# Substitutions in a minibinder against a STAS domain-containing protein

The target was a STAS domain-containing protein from unclassified Acidobacteriota.

Target sequence: MTGLTWLRRRGPWHIETRSMADWQILQVRGKFVSGEPHKRFLEAADGLLQSGARRVVVDLTESLLADDSVASAATEVYHKAREKGVEIRFIVQPGQAGGYYHMAGLEMTIPTFSRLNGAIEI

Starting binder sequence: SVEVEEIETKTPGTKTRVIIVSYRKGKKIVVEIRIVIRSGDEEAVLTVNTEVKSKKKLEKFKAVARMVARDAKAMPIAYAQFAELMQ

The predicted pose of the binder on its target:
Amino acid sequence: MTGLTWLRRRGPWHIETRSMADWQILQVRGKFVSGEPHKRFLEAADGLLQSGARRVVVDLTESLLADDSVASAATEVYHKAREKGVEIRFIVQPGQAGGYYHMAGLEMTIPTFSRLNGAIEI
Amino acid sequence: SVEVEEIETKTPGTKTRVIIVSYRKGKKIVVEIRIVIRSGDEEAVLTVNTEVKSKKKLEKFKAVARMVARDAKAMPIAYAQFAELMQ
């Protein structure tokens, strides 16, 4: 698809999906806490998996405020992707979300990267 | 193969993230660029999706994207230059 777009967004958090090469990117920005952000994250992930996505990256690097629900949210999405045979990878960096992610030991099971260019490859 | 360039720049009050993805598809090179400038709760997102026939033109797109990485205020200029390159 060819295009050139410029848009502005405002808000304490945003859940977005987009494609890049053969990957679908699920991105969290800002506040990633239990409640509406967590619910919308899970809904977006379910939508990708139902749409037949085969390769998914969850990008948590722009989550600036987080609580311990990050670990349960990440775990749930990982298992759902595994059930459907969907390849899934996470991008995590130091910070609140990364801290909860690592404290739960998720990098021991979930393919985890620090940057997008390490996570998406053919 | 897919090439990915990712540039992140922080200045007081502003964070800019530039992602440039390119890969060959037949005789053409697919170019996917995403530039996000975030300041507080606000963000501006510039997205480019195009195909080019040469590495030389690919480098022109990359140069425009890198200009914004160096100076977030160049976003309006970059938008115009992307539009010109896509004609």

All structures here were computed rather than measured, so every effect on binding is a prediction.

## The binder's sheet

The first design made the substitution Y23H in strand 2 of the starting binder, the initial parent, and predicted affinity fell. Y23 had rested against the target's loop residue A21, whereas histidine found no lasting partner. The smaller, more polar ring probably covered this nonpolar spot less well.

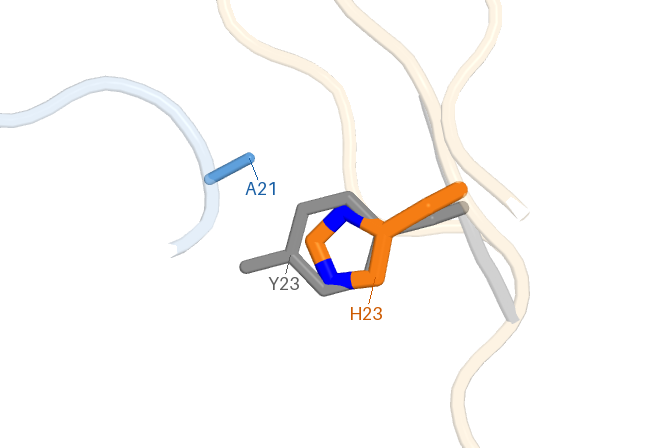
Y23H near target A21, with the old side chain in gray, the new one in orange and target residues in blue. Throughout, dashed lines are the polar contacts of just the one model drawn; the text goes by what most predictions agree on, which may be fewer bonds.

With E43I in strand 4, the binder was predicted to bind far more weakly than the parent. E43 had formed salt bridges with target R9 and R29. Isoleucine kept the backbone hydrogen bond to R9 and still touched R29, but could pair with neither charge, which suggests that the carboxylate mattered.

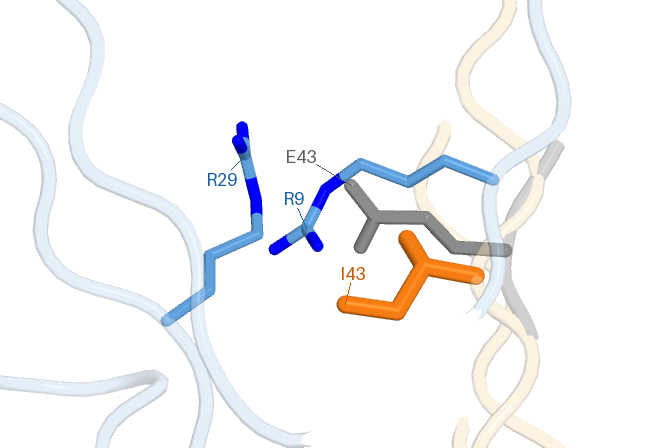
E43I beside target R9 and R29.

The next design combined R38K in strand 3 with N49D in strand 4. Predicted affinity fell sharply. R38 had leaned on target L64, while N49 had touched target T2 and shared a backbone hydrogen bond with target G3. The variant could not be placed reliably on the target, and neither substitution could be singled out.

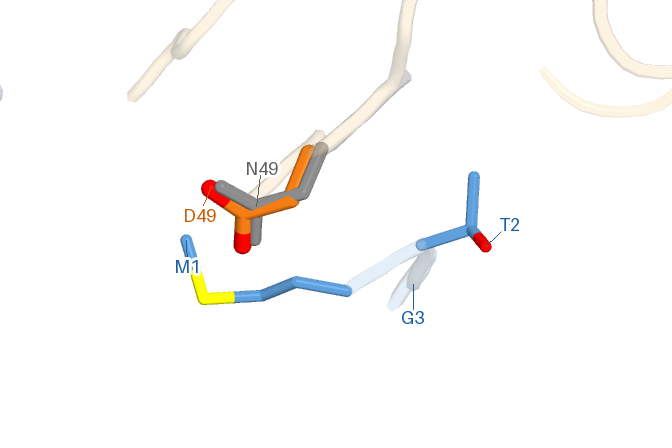
N49D with target M1, T2 and G3.

E6K reversed a charge in strand 1 and greatly lowered predicted affinity. E6 had made a salt bridge with target R115 and a hydrogen bond to the backbone of target L116. No dependable binding arrangement emerged for the variant, but lysine would plausibly be repelled by the arginine that glutamate had attracted.

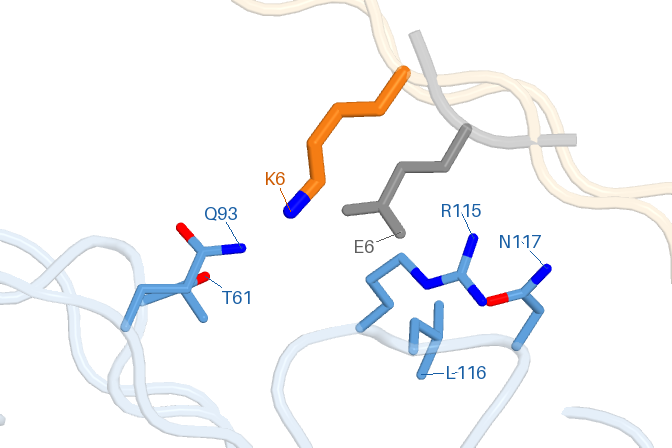
E6K among target Q93, R115, L116 and N117.

## Around the target's N-terminal strand and charged surface

A83S and M86K, both in helix 2, gave a design predicted to bind much more weakly. A83 had only grazed target L4, while M86 had lain against target G3 and L4. The new complex was too uncertain to interpret, though two polar side chains would be expected to shelter a leucine poorly.

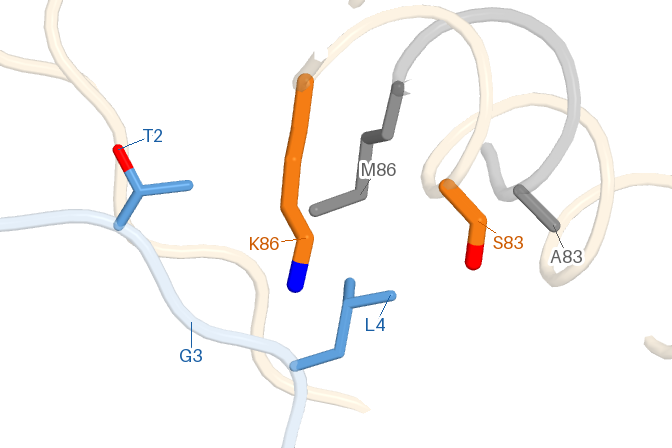
A83S and M86K near target T2, G3 and L4.

When R17K in strand 2 was paired with A44E in strand 4, predicted affinity rose. R17 had formed salt bridges with target D59 and E62, and lysine kept only the one to E62. A44 had scarcely reached the target's N-terminal strand, whereas glutamate hydrogen-bonded to target W6 and lay against W6 and R8. A longer, acidic side chain suits a tryptophan NH and a nearby arginine, but neither substitution was tested alone. Both were carried forward in the new parent.

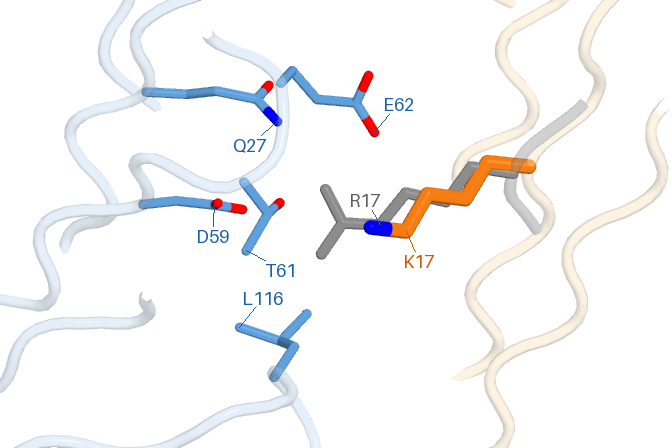
R17K with target D59, T61 and E62.

Adding M75A and M86L to helix 2 of this parent brought a large fall in predicted affinity. Alanine still touched target W6, as M75 had, and leucine kept M86's contact with target L4 but not with G3. Binder V45 also lost its packing against target L7. The shorter side chains may have covered the strand less fully than the flexible methionines.

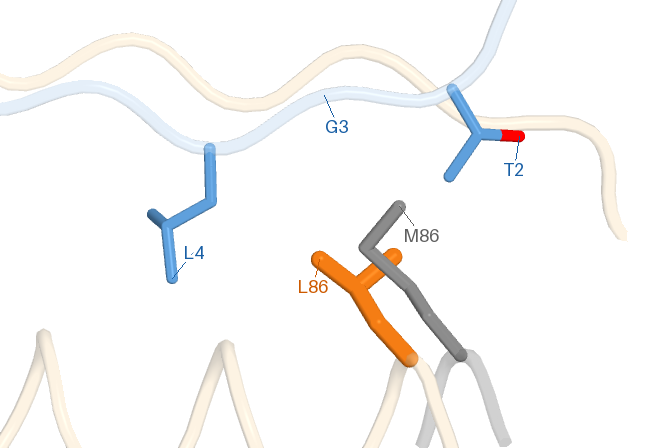
M86L beside target T2, G3 and L4.

A design carrying E6D in strand 1 and R34K in strand 3 was predicted to bind far more weakly. E6 had paired with target R115, and R34 with target E16. Neither replacement held a stable contact, and the binder shifted on the target. Both charges were conserved, so reach or hydrogen-bond geometry probably mattered at one or both positions.

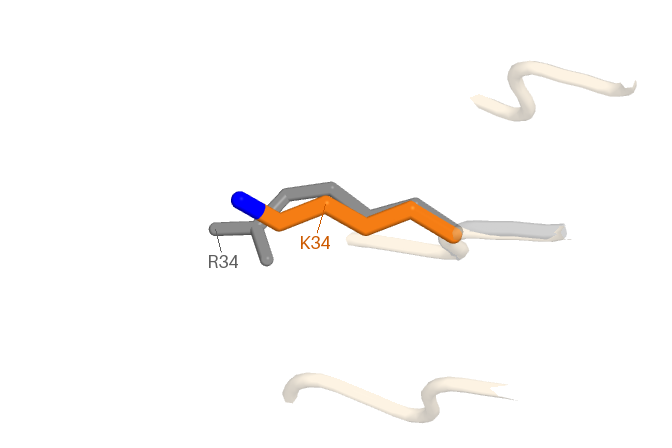
R34K, with the parent overlaid on the new pose and no target residue within drawing range.

## The binder's N-terminus and strand 4

V4F in strand 1 came with L46F in strand 4, and predicted affinity dropped steeply. Where valine had touched target N117 and I120, phenylalanine touched L116 and N117. F46 extended the leucine's contact with target L4 to T5 and W6. Meanwhile, binder V2 lost target A21, and binder E6 lost its hydrogen bond to target L116. The rings may have gained contacts at the expense of their neighbors' fit.

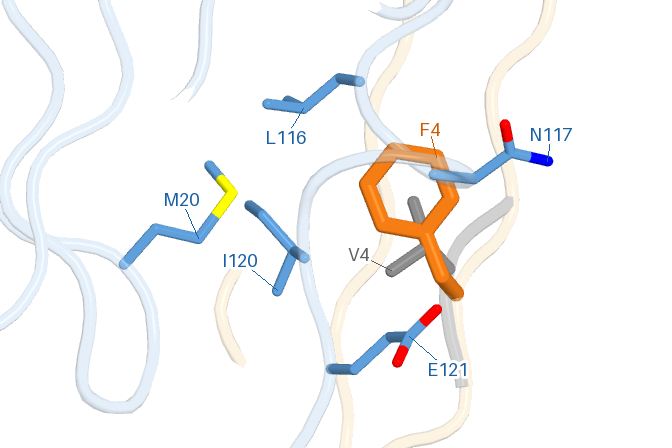
V4F among target L116, N117 and I120.

V4G, made alone, raised predicted affinity. Glycine gave up the valine's contact with target I120 and only brushed N117, but binder V2 moved from target A21 onto those same residues. Binder E6 traded its hydrogen bond to target L116 for one to Q93. Removing the side chain may have let the binder's N-terminus settle more comfortably. V4G joined R17K and A44E in the parent.

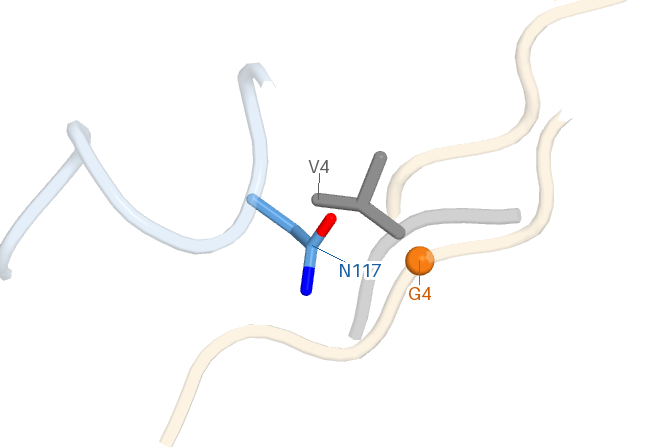
V4G near target N117, with the earlier binder overlaid on the new pose.

D41T, in the loop before strand 4, and T47S, within that strand, together lowered predicted affinity greatly. The backbone hydrogen bonds to target G11 and T5 survived, but threonine lacked D41's contact with target P12. Farther away, binder V2 left target N117, I120 and I122. Intact strand pairing was apparently not enough to preserve the overall fit.

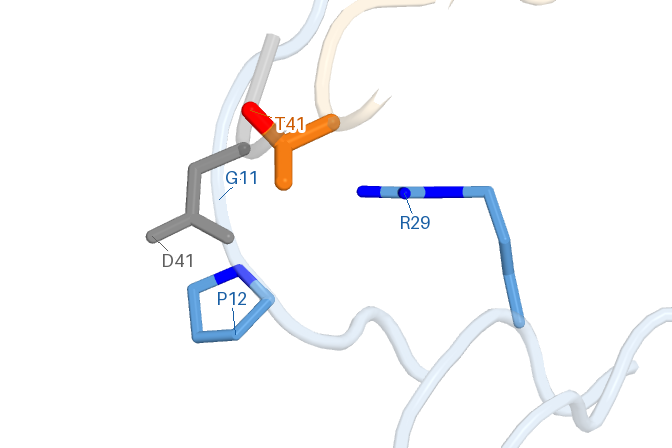
D41T with target G11, P12 and R29.

With V48Q in strand 4 and M86K in helix 2, the binder was predicted to bind much more weakly. V48 had sat at the fringe of target G3 and L4, which M86 had contacted directly. As in the earlier design containing M86K, no trustworthy complex resulted. That casts suspicion on a charge beside L4, although M86K was never isolated.

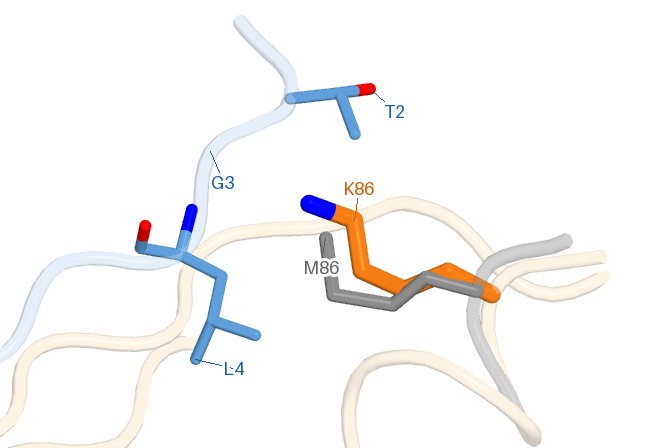
M86K near target T2, G3 and L4, with the variant overlaid on the parent's pose.

G4N put a side chain back at binder position 4, and predicted affinity fell a long way. Asparagine touched target N117 more fully than glycine had, but the hydrogen bonds from binder E6 to target Q93 and from binder R34 to target Q27 disappeared. Together with the valine and phenylalanine designs, this suggests that a side chain here hindered the wider fit.

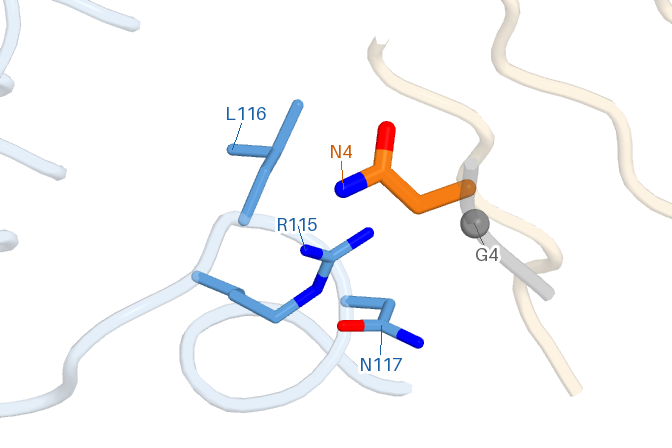
G4N beside target R115, L116 and N117.

## The face of the target's sheet

The design with R34W in strand 3 and V48Q in strand 4 was predicted to bind more weakly. Tryptophan spread over target E16, R18, M20, I25 and Q27, but lost arginine's salt bridge to E16 and hydrogen bond to Q27. Q48 met target L4 more fully than valine had, while binder V2 slipped off the target's C-terminal residues. Broader contact seemingly did not make up for these losses.

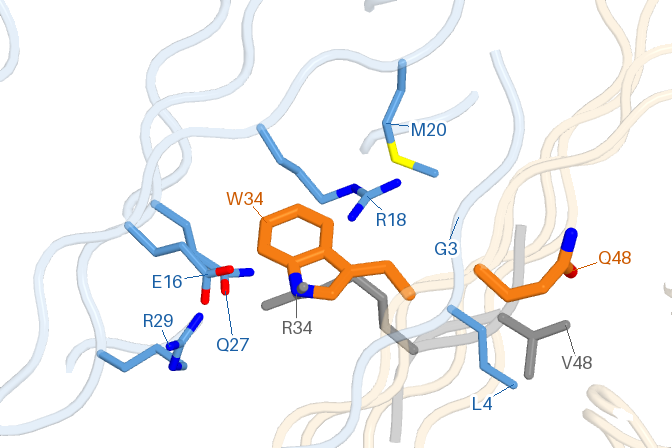
R34W and V48Q with target L4, E16, R18, M20 and Q27.

Combining V2S near the binder's N-terminus with R34Q sent predicted affinity far below the parent's. V2 had nestled against target N117, I120 and I122, whereas serine merely skimmed I120 and E121. Glutamine hydrogen-bonded to target R18 in place of arginine's links to E16 and Q27. Lost nonpolar contact, a lost salt bridge or both could explain the fall.

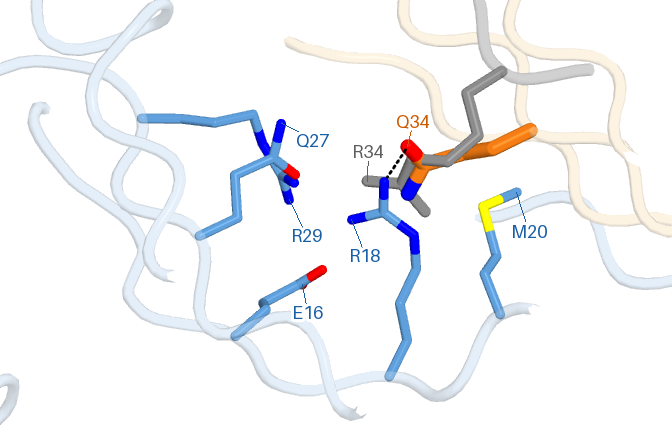
R34Q among target E16, R18 and Q27.

K17E in strand 2 was tried with V45F in strand 4, and predicted affinity fell sharply. Lysine's salt bridge with target E62 gave way to two neighboring negative charges. F45 kept the backbone hydrogen bond to target L7 and added contact with L7 and R9. Repulsion at position 17 is a plausible cause, though the bulky ring may have contributed.

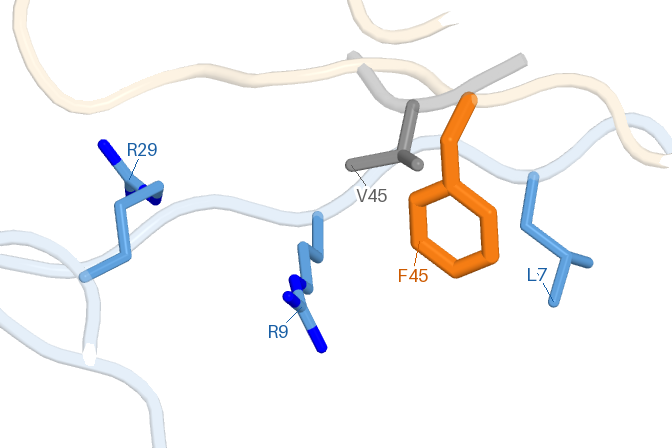
V45F beside target L7, R9 and R29.

## The whole interface

The best design carried V4G, R17K and A44E. It was predicted to bind far more tightly than the starting binder, and its interface was modeled with confidence.

Final binder sequence: SVEGEEIETKTPGTKTKVIIVSYRKGKKIVVEIRIVIRSGDEEEVLTVNTEVKSKKKLEKFKAVARMVARDAKAMPIAYAQFAELMQ

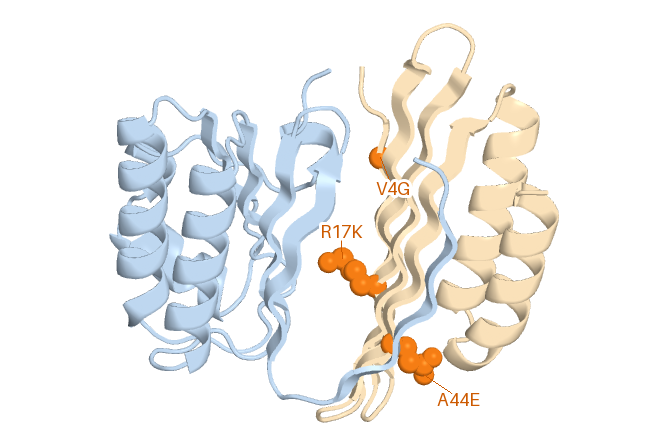
The final complex, with the target in pale blue, the binder in pale orange and the side chains that differ from the start as orange spheres.

The predictions favor a binder whose strand 4 pairs, backbone to backbone, with the target's N-terminal strand, while nonpolar M75, P76, Y79, F82 and M86 cover target L4 and W6. They also favor matched charges: glutamate at binder position 6 near target R115, at 43 near R29 and at 44 near R8, with lysine at 17 facing target E62 and arginine at 34 facing E16. Near the target's C-terminus, they prefer valine at binder position 2, glycine at 4 and tyrosine at 23.

The evidence is clearest at binder positions 4, 6, 23 and 43, which were changed singly. There the predictions argue against a side chain at 4, lysine at 6, histidine at 23 and loss of the acid at 43. The paired substitutions add more tentative warnings against replacing R34, shortening or charging the helix methionines, placing an acid at 17 and adding aromatic bulk to strand 4.